# Tuning a minibinder against translation initiation factor IF-2

The target was a sequence from translation initiation factor IF-2 of Cyanophyceae.

Target sequence: MGFVDIAIADLAADYGVSVETVCAWCDRLGIRYTSPQTRLPLEDAKAIILALTTPAPANDQPDTPQS

Starting minibinder: SPEEEEEMREIREAYREEGVDLDEFVREFRERMERSARRKIREAAAIGEEALRDARREVMTEVALFMMMMRNIREEGRELVRERRRRRGGGEAD

Modelled complex:
Amino acid sequence: MGFVDIAIADLAADYGVSVETVCAWCDRLGIRYTSPQTRLPLEDAKAIILALTTPAPANDQPDTPQS
Amino acid sequence: SPEEEEEMREIREAYREEGVDLDEFVREFRERMERSARRKIREAAAIGEEALRDARREVMTEVALFMMMMRNIREEGRELVRERRRRRGGGEAD
């Protein structure tokens, strides 16, 4: 069952970011998804959370949206 | 709370009927996570403060993932409890 996988929308909600921000990180990290309801394996979710919580600008920056 | 404990008890039973020992799964996941966290902190402390800060952030991320997983387990477990109730209750019409 997929209960250990984490939906993109849940990641976005929990970290106070847009779904588009999470999807941009999926794109950069090579993580496949089809919708905000796509459930990511814990390994991929971890990589995204680490990217979202990286202190800026001291680390590699994620793909920055146009803002 | 007593309500949450009772709910989790029912959820564990429902998962067991589906062939999943939820307590063992969660215990093994937590033990793996704790072992990994201790190792990361030990290795980072030997390197320095910056590495230690990075390691702590990674460990906190794993804790957050564990909490998200537990939320998913509860939500899907509620559906399993409802199905289990229907099987038992449906066979004994009130």

All structures and binding effects described here were inferred by computation, not observed in experiments.

## 1. Ala64→Leu and Met69→Gln

The first design combined Ala64→Leu and Met69→Gln in the binder's third helix and was predicted to bind far worse. Ala64 had only grazed target Tyr15, while Met69 lay against target Val4; afterwards, no reliable binding arrangement emerged. Crowding by leucine or a polar amide in a greasy contact could be responsible. The starting sequence remained the template for further substitutions.

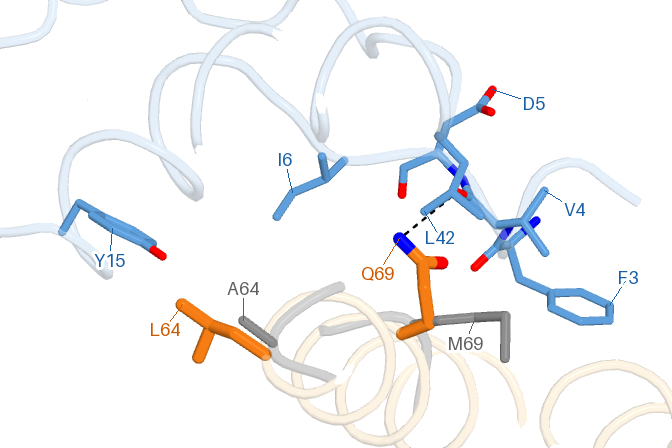
Met69→Gln and Ala64→Leu near target Val4 and Tyr15, with old side chains in gray, new ones in orange and target residues in blue. Dashes in these pictures mark polar contacts in a single prediction; a bond that most other predictions lack is treated as absent in the text.

## 2. Arg57→Leu and Glu58→Ala

Arg57→Leu with Glu58→Ala, earlier in the same helix, was predicted to destabilize the complex severely, leaving its geometry uncertain. Arg57 had hydrogen-bonded to target Thr53, Thr54 and the backbone of Leu50, and Glu58 had formed a salt bridge with target Lys46. Neither nonpolar replacement can supply those interactions, although their separate costs were unresolved.

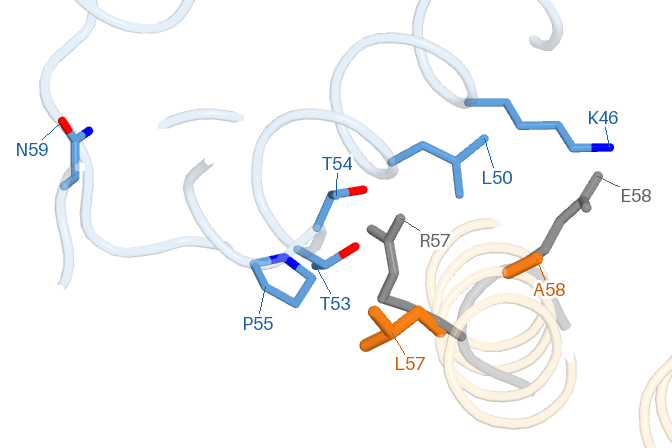
Arg57→Leu and Glu58→Ala beside target Lys46, Leu50, Thr53 and Thr54.

## 3. Met69→Leu

Met69→Leu left predicted binding essentially unchanged. Leucine touched target Val4 just as methionine had, suggesting that another hydrophobic side chain of similar size can serve here. The template kept methionine.

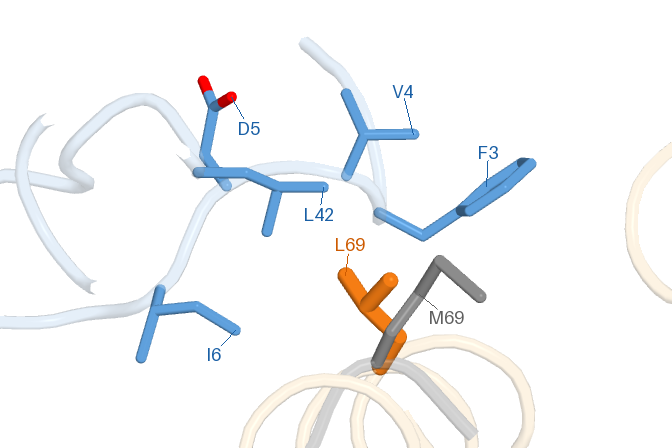
Met69→Leu with target Phe3, Val4 and Ile6.

## 4. Glu76→Lys

With Glu76→Lys, a charge reversal in the third helix, the modelled interface deteriorated. Both side chains rested against target Phe3, and binder Met68 even gained a contact with target Ile49, so the contacts alone did not explain the decline. Repulsion from the target's nearby Arg39 was one possibility.

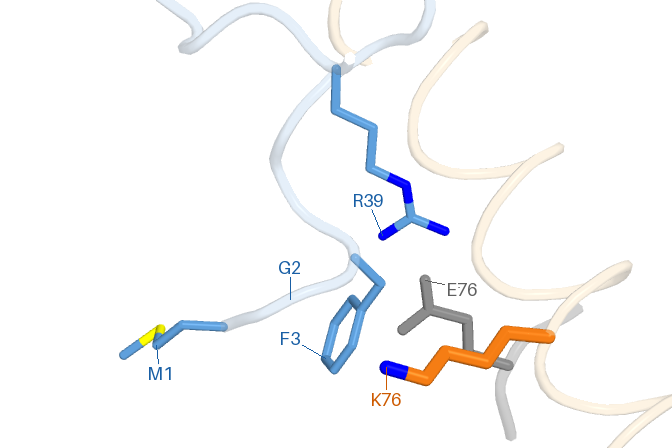
Glu76→Lys near target Phe3 and Arg39.

## 5. Phe25→Met and Lys40→Ala

A design carrying Phe25→Met and Lys40→Ala in the second helix was predicted to bind worse and could not be placed confidently. Phe25 had nestled against target Phe3 and Val4, whereas Lys40 sat near the similarly charged target Lys46. Losing the aromatic ring may have outweighed any relief from repulsion, but neither substitution was tried alone.

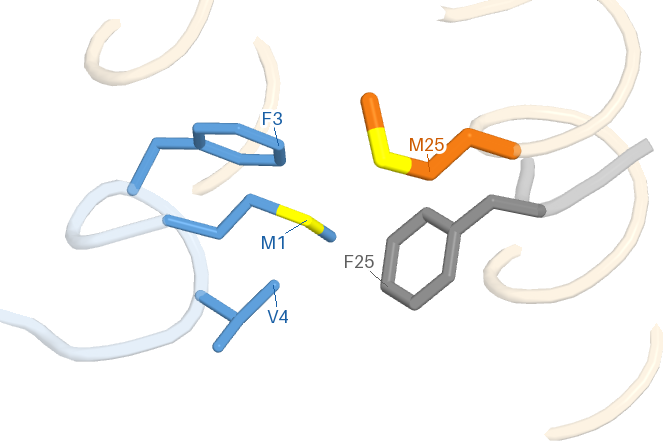
Phe25→Met beside target Met1, Phe3 and Val4.

## 6. Glu62→Pro

Glu62→Pro was predicted to destabilize the complex greatly. Glutamate had lain along target Lys46 and paired with its charge; with proline, there was no convincing bound structure. Proline lacks both that negative charge and a backbone amide hydrogen, so it probably disrupted the third helix as well as the salt bridge.

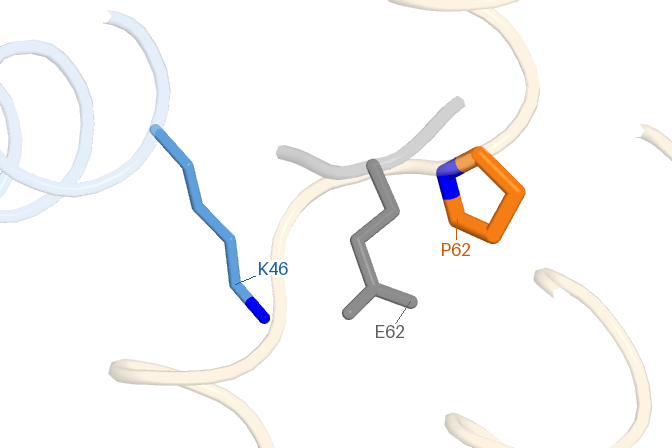
Glu62→Pro near target Lys46, with the variant laid onto the template's pose.

## 7. Val20→Phe

The modelled interface improved with Val20→Phe, in the loop between the binder's first two helices. Valine had made no consistent contact, but phenylalanine reached target Met1, and binder Met69 picked up target Phe3. The larger ring plausibly extended the hydrophobic cover over the target's N-terminus. This design became the template.

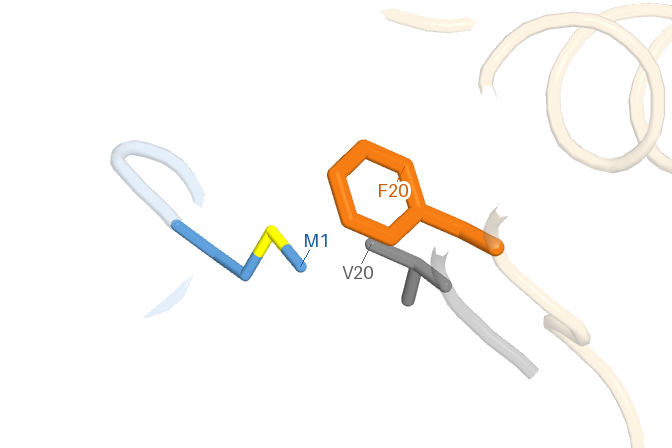
Val20→Phe next to target Met1.

## 8. Glu62→Thr and Leu65→Glu

Pairing Glu62→Thr with Leu65→Glu gave a design predicted to bind far worse, with no dependable placement. Leu65 had sat at the heart of the interface, among target Leu42, Ala45, Lys46 and Ile49. Burying a carboxylate there would probably be costly, and threonine could not replace Glu62's salt bridge to target Lys46.

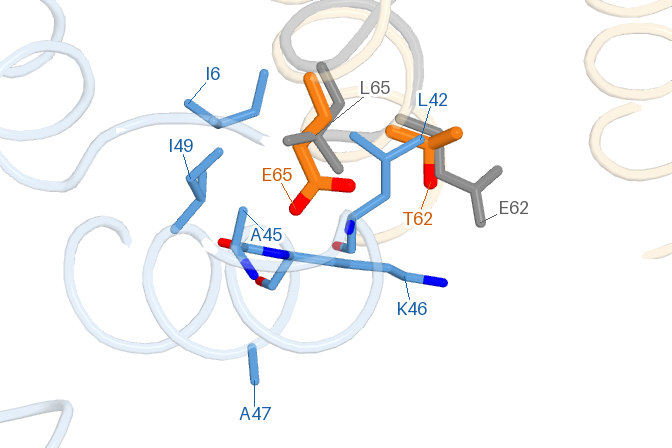
Leu65→Glu and Glu62→Thr overlaid on the template's pose, near target Leu42, Ala45, Lys46 and Ile49.

## 9. Phe29→Ala and Glu62→Asp

Phe29→Ala and Glu62→Asp together were predicted to destabilize the complex. In the second helix, alanine lost the ring's contact with target Leu42. Asp62 kept the salt bridge to target Lys46 without glutamate's packing, and binder Leu65 lost touch with target Ala45. A looser hydrophobic fit seemed a likely cause, though the pair did not isolate either substitution.

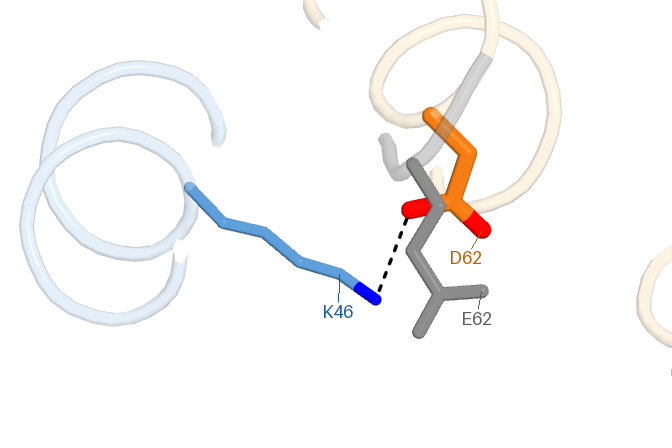
Glu62→Asp beside target Lys46.

## 10. Phe20→Val and Thr61→Val

When the reversion Phe20→Val accompanied Thr61→Val, the modelled interface deteriorated. The loop gave up its contact with target Met1, while Val61, in the third helix, met target Lys46, Ile49 and Leu50 as threonine had. Given design 7, the missing ring was the likelier cause; the effect of Val61 stayed unclear.

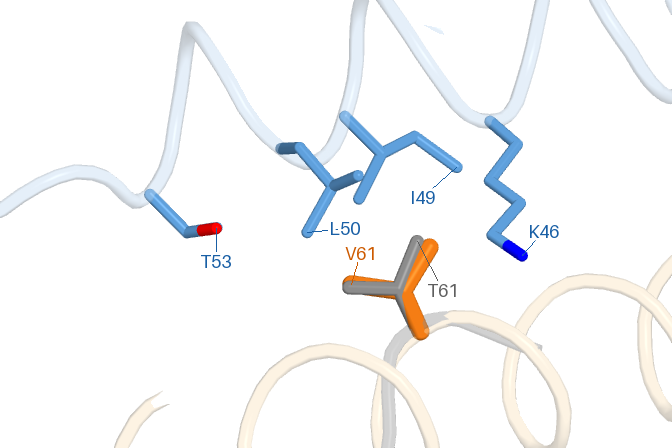
Thr61→Val among target Lys46, Ile49, Leu50 and Thr53.

## 11. Leu65→Trp and Met69→Tyr

With Leu65→Trp and Met69→Tyr, the binder was predicted to bind much worse and found no well-defined position. Leu65 had fitted against the target helix bearing Leu42 and Ile49, and Met69 against target Phe3 and Val4. Bulky rings on successive helical turns probably overfilled that space, even though aromatic groups often suit hydrophobic surfaces.

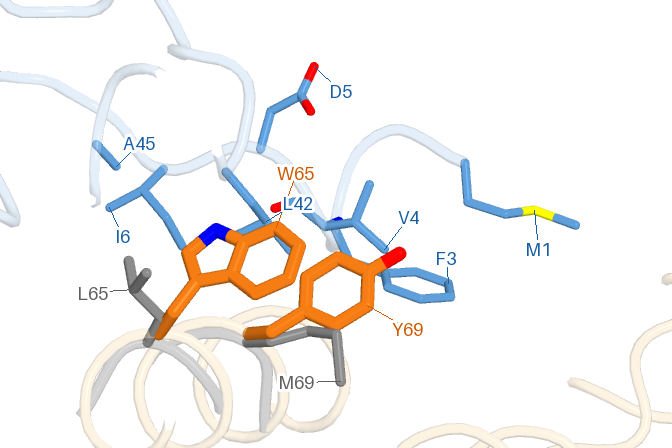
Leu65→Trp and Met69→Tyr superimposed on the template's pose, with target Phe3, Val4, Leu42 and Ala45.

## 12. Glu50→Arg and Thr61→Ala

Glu50→Arg and Thr61→Ala, both in the third helix, were predicted to stabilize the complex. Binder position 50 made no lasting contact before or after. Ala61 retained target Ile49 and Leu50 but no longer touched Lys46, and binder Arg57 lost its hydrogen bond to target Thr53. These losses did not explain the gain; alanine's preference for helices or the shift in overall charge may have helped. Both substitutions were carried forward.

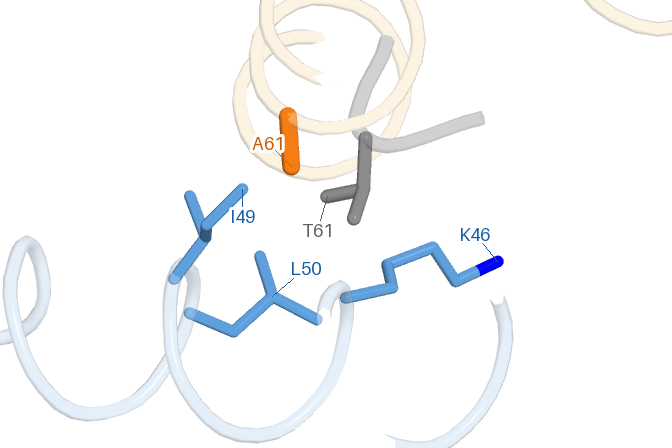
Thr61→Ala with target Lys46, Ile49 and Leu50.

## 13. Phe20→Asn and Arg57→Tyr

The design with Phe20→Asn and Arg57→Tyr was predicted to bind worse than the new template. Phe20 had touched target Met1 and Phe3, whereas asparagine reached only Met1. Tyr57 leaned on target Thr54 and Pro55 in place of arginine's hydrogen bond to Thr54. Elsewhere, binder Met68 gained target Ile49 and binder Leu65 lost target Leu42. The new packing apparently failed to repay what was lost.

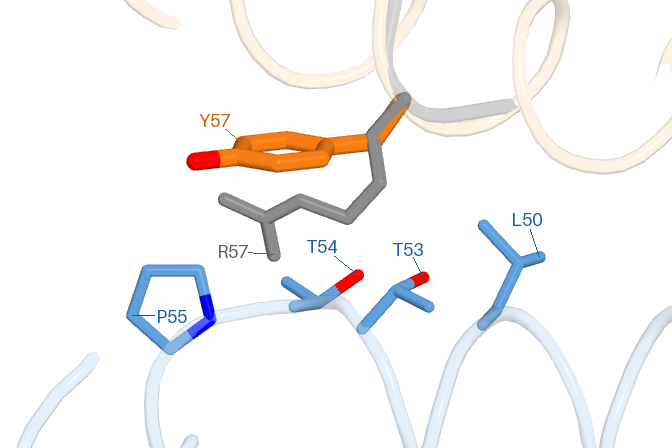
Arg57→Tyr near target Thr54 and Pro55, with the old binder laid onto the new pose.

## 14. Met68→Leu

The modelled interface deteriorated sharply with Met68→Leu alone. From the third helix, methionine had reached target Ile6, Leu11, Asp14 and Tyr15; leucine kept only Ile6. This pocket seemed to need a long, flexible, unbranched chain. The same exchange had been neutral at binder position 69, a reminder that the site decides whether a substitution is conservative.

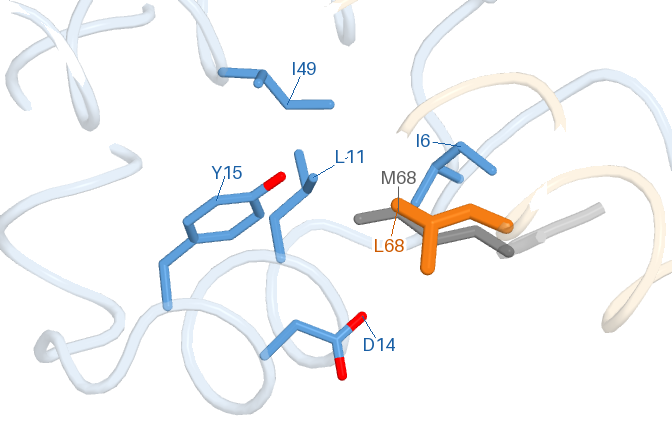
Met68→Leu among target Ile6, Leu11, Asp14 and Tyr15.

## 15. Arg71→Leu and Glu76→Lys

Combining Arg71→Leu with Glu76→Lys was predicted to destabilize the complex strongly, and no trustworthy arrangement remained. In the template, Arg71 formed a salt bridge with target Asp14, while Glu76 touched target Phe3 and now paired with target Arg39. Removing one charge and reversing the other probably spoiled the electrostatic match at this end of the helix.

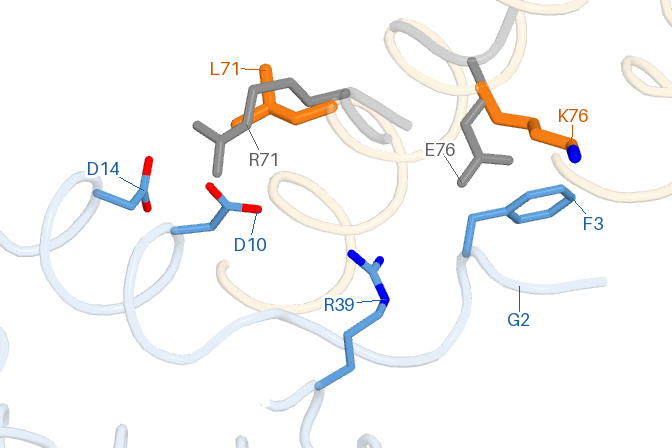
Glu76→Lys and Arg71→Leu near target Phe3, Asp14 and Arg39.

## 16. Arg71→Asn

On its own, Arg71→Asn yielded a design predicted to bind worse. The salt bridge to target Asp14 disappeared, and the short, neutral asparagine found no regular partner. That supported a role for arginine's reach and positive charge.

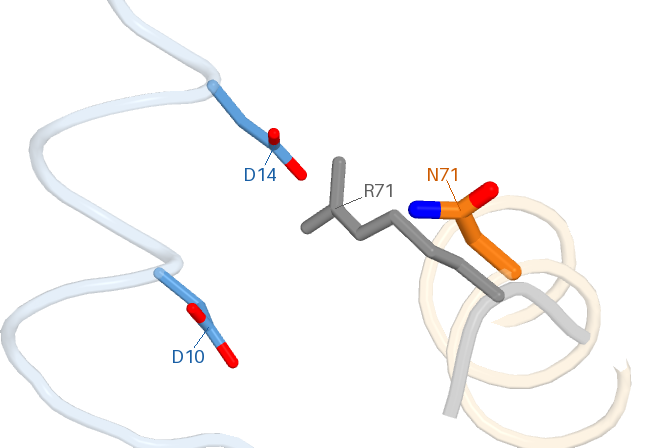
Arg71→Asn opposite target Asp10 and Asp14.

## 17. Glu62→Asp and Glu75→Arg

With Glu62→Asp and Glu75→Arg in the third helix, the modelled interface improved. Asp62 again preserved the salt bridge to target Lys46 while giving up packing against it. Glu75 had lacked a stable partner, but Arg75 formed a salt bridge with target Asp10. This added charge pair was a plausible source of the gain, though it was not tested separately. Both substitutions were kept.

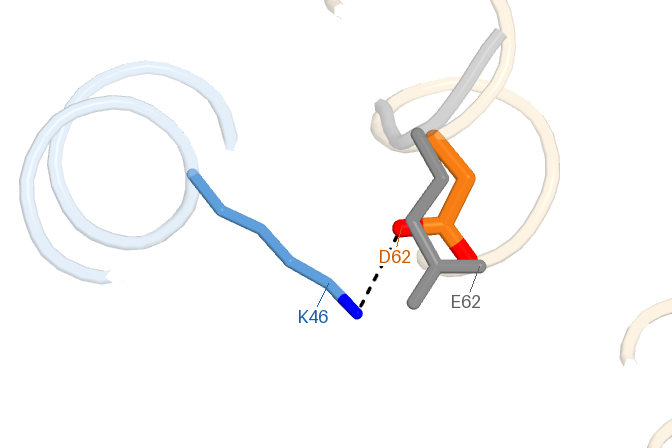
Glu62→Asp facing target Lys46.

## The resulting binder

Design 17 was the best overall and was predicted to bind far better than the start. It carried Val20→Phe, Glu50→Arg, Thr61→Ala, Glu62→Asp and Glu75→Arg.

Final sequence: SPEEEEEMREIREAYREEGFDLDEFVREFRERMERSARRKIREAAAIGERALRDARREVMADVALFMMMMRNIRREGRELVRERRRRRGGGEAD

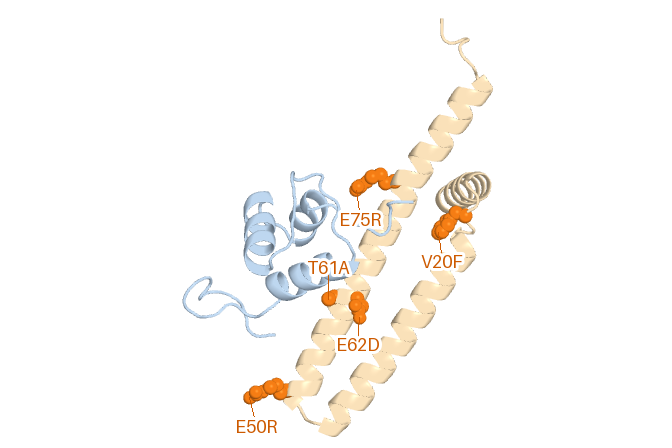
The final complex, with the target in pale blue, the binder in pale orange and side chains that differ from the start as orange spheres.

## What this target wants from a binder

The predictions favored an unbroken third helix with a closely fitted hydrophobic center: Leu65 against target Leu42, Ala45 and Ile49, Met68 reaching target Ile6, Leu11 and Tyr15, and methionine or leucine at 69 beside target Val4. Alanine sufficed at binder position 61. Aromatic rings were favored on the flanks, most clearly binder Phe20 at the target's N-terminus, with paired substitutions also supporting Phe25 near target Phe3 and Phe29 on target Leu42.

Around that center, the models preferred complementary polar groups: acidic residues at 58 and 62 for target Lys46, arginines at 71 and probably 75 for target Asp14 and Asp10, Glu76 for target Arg39, and Arg57 hydrogen-bonding to target Thr54.

The predictions argued against proline at binder position 62, leucine at 68, a neutral residue at 71 and lysine at 76. Less directly, they also disfavored placing charged, polar or bulky aromatic side chains in the hydrophobic center formed by positions 65 and 69.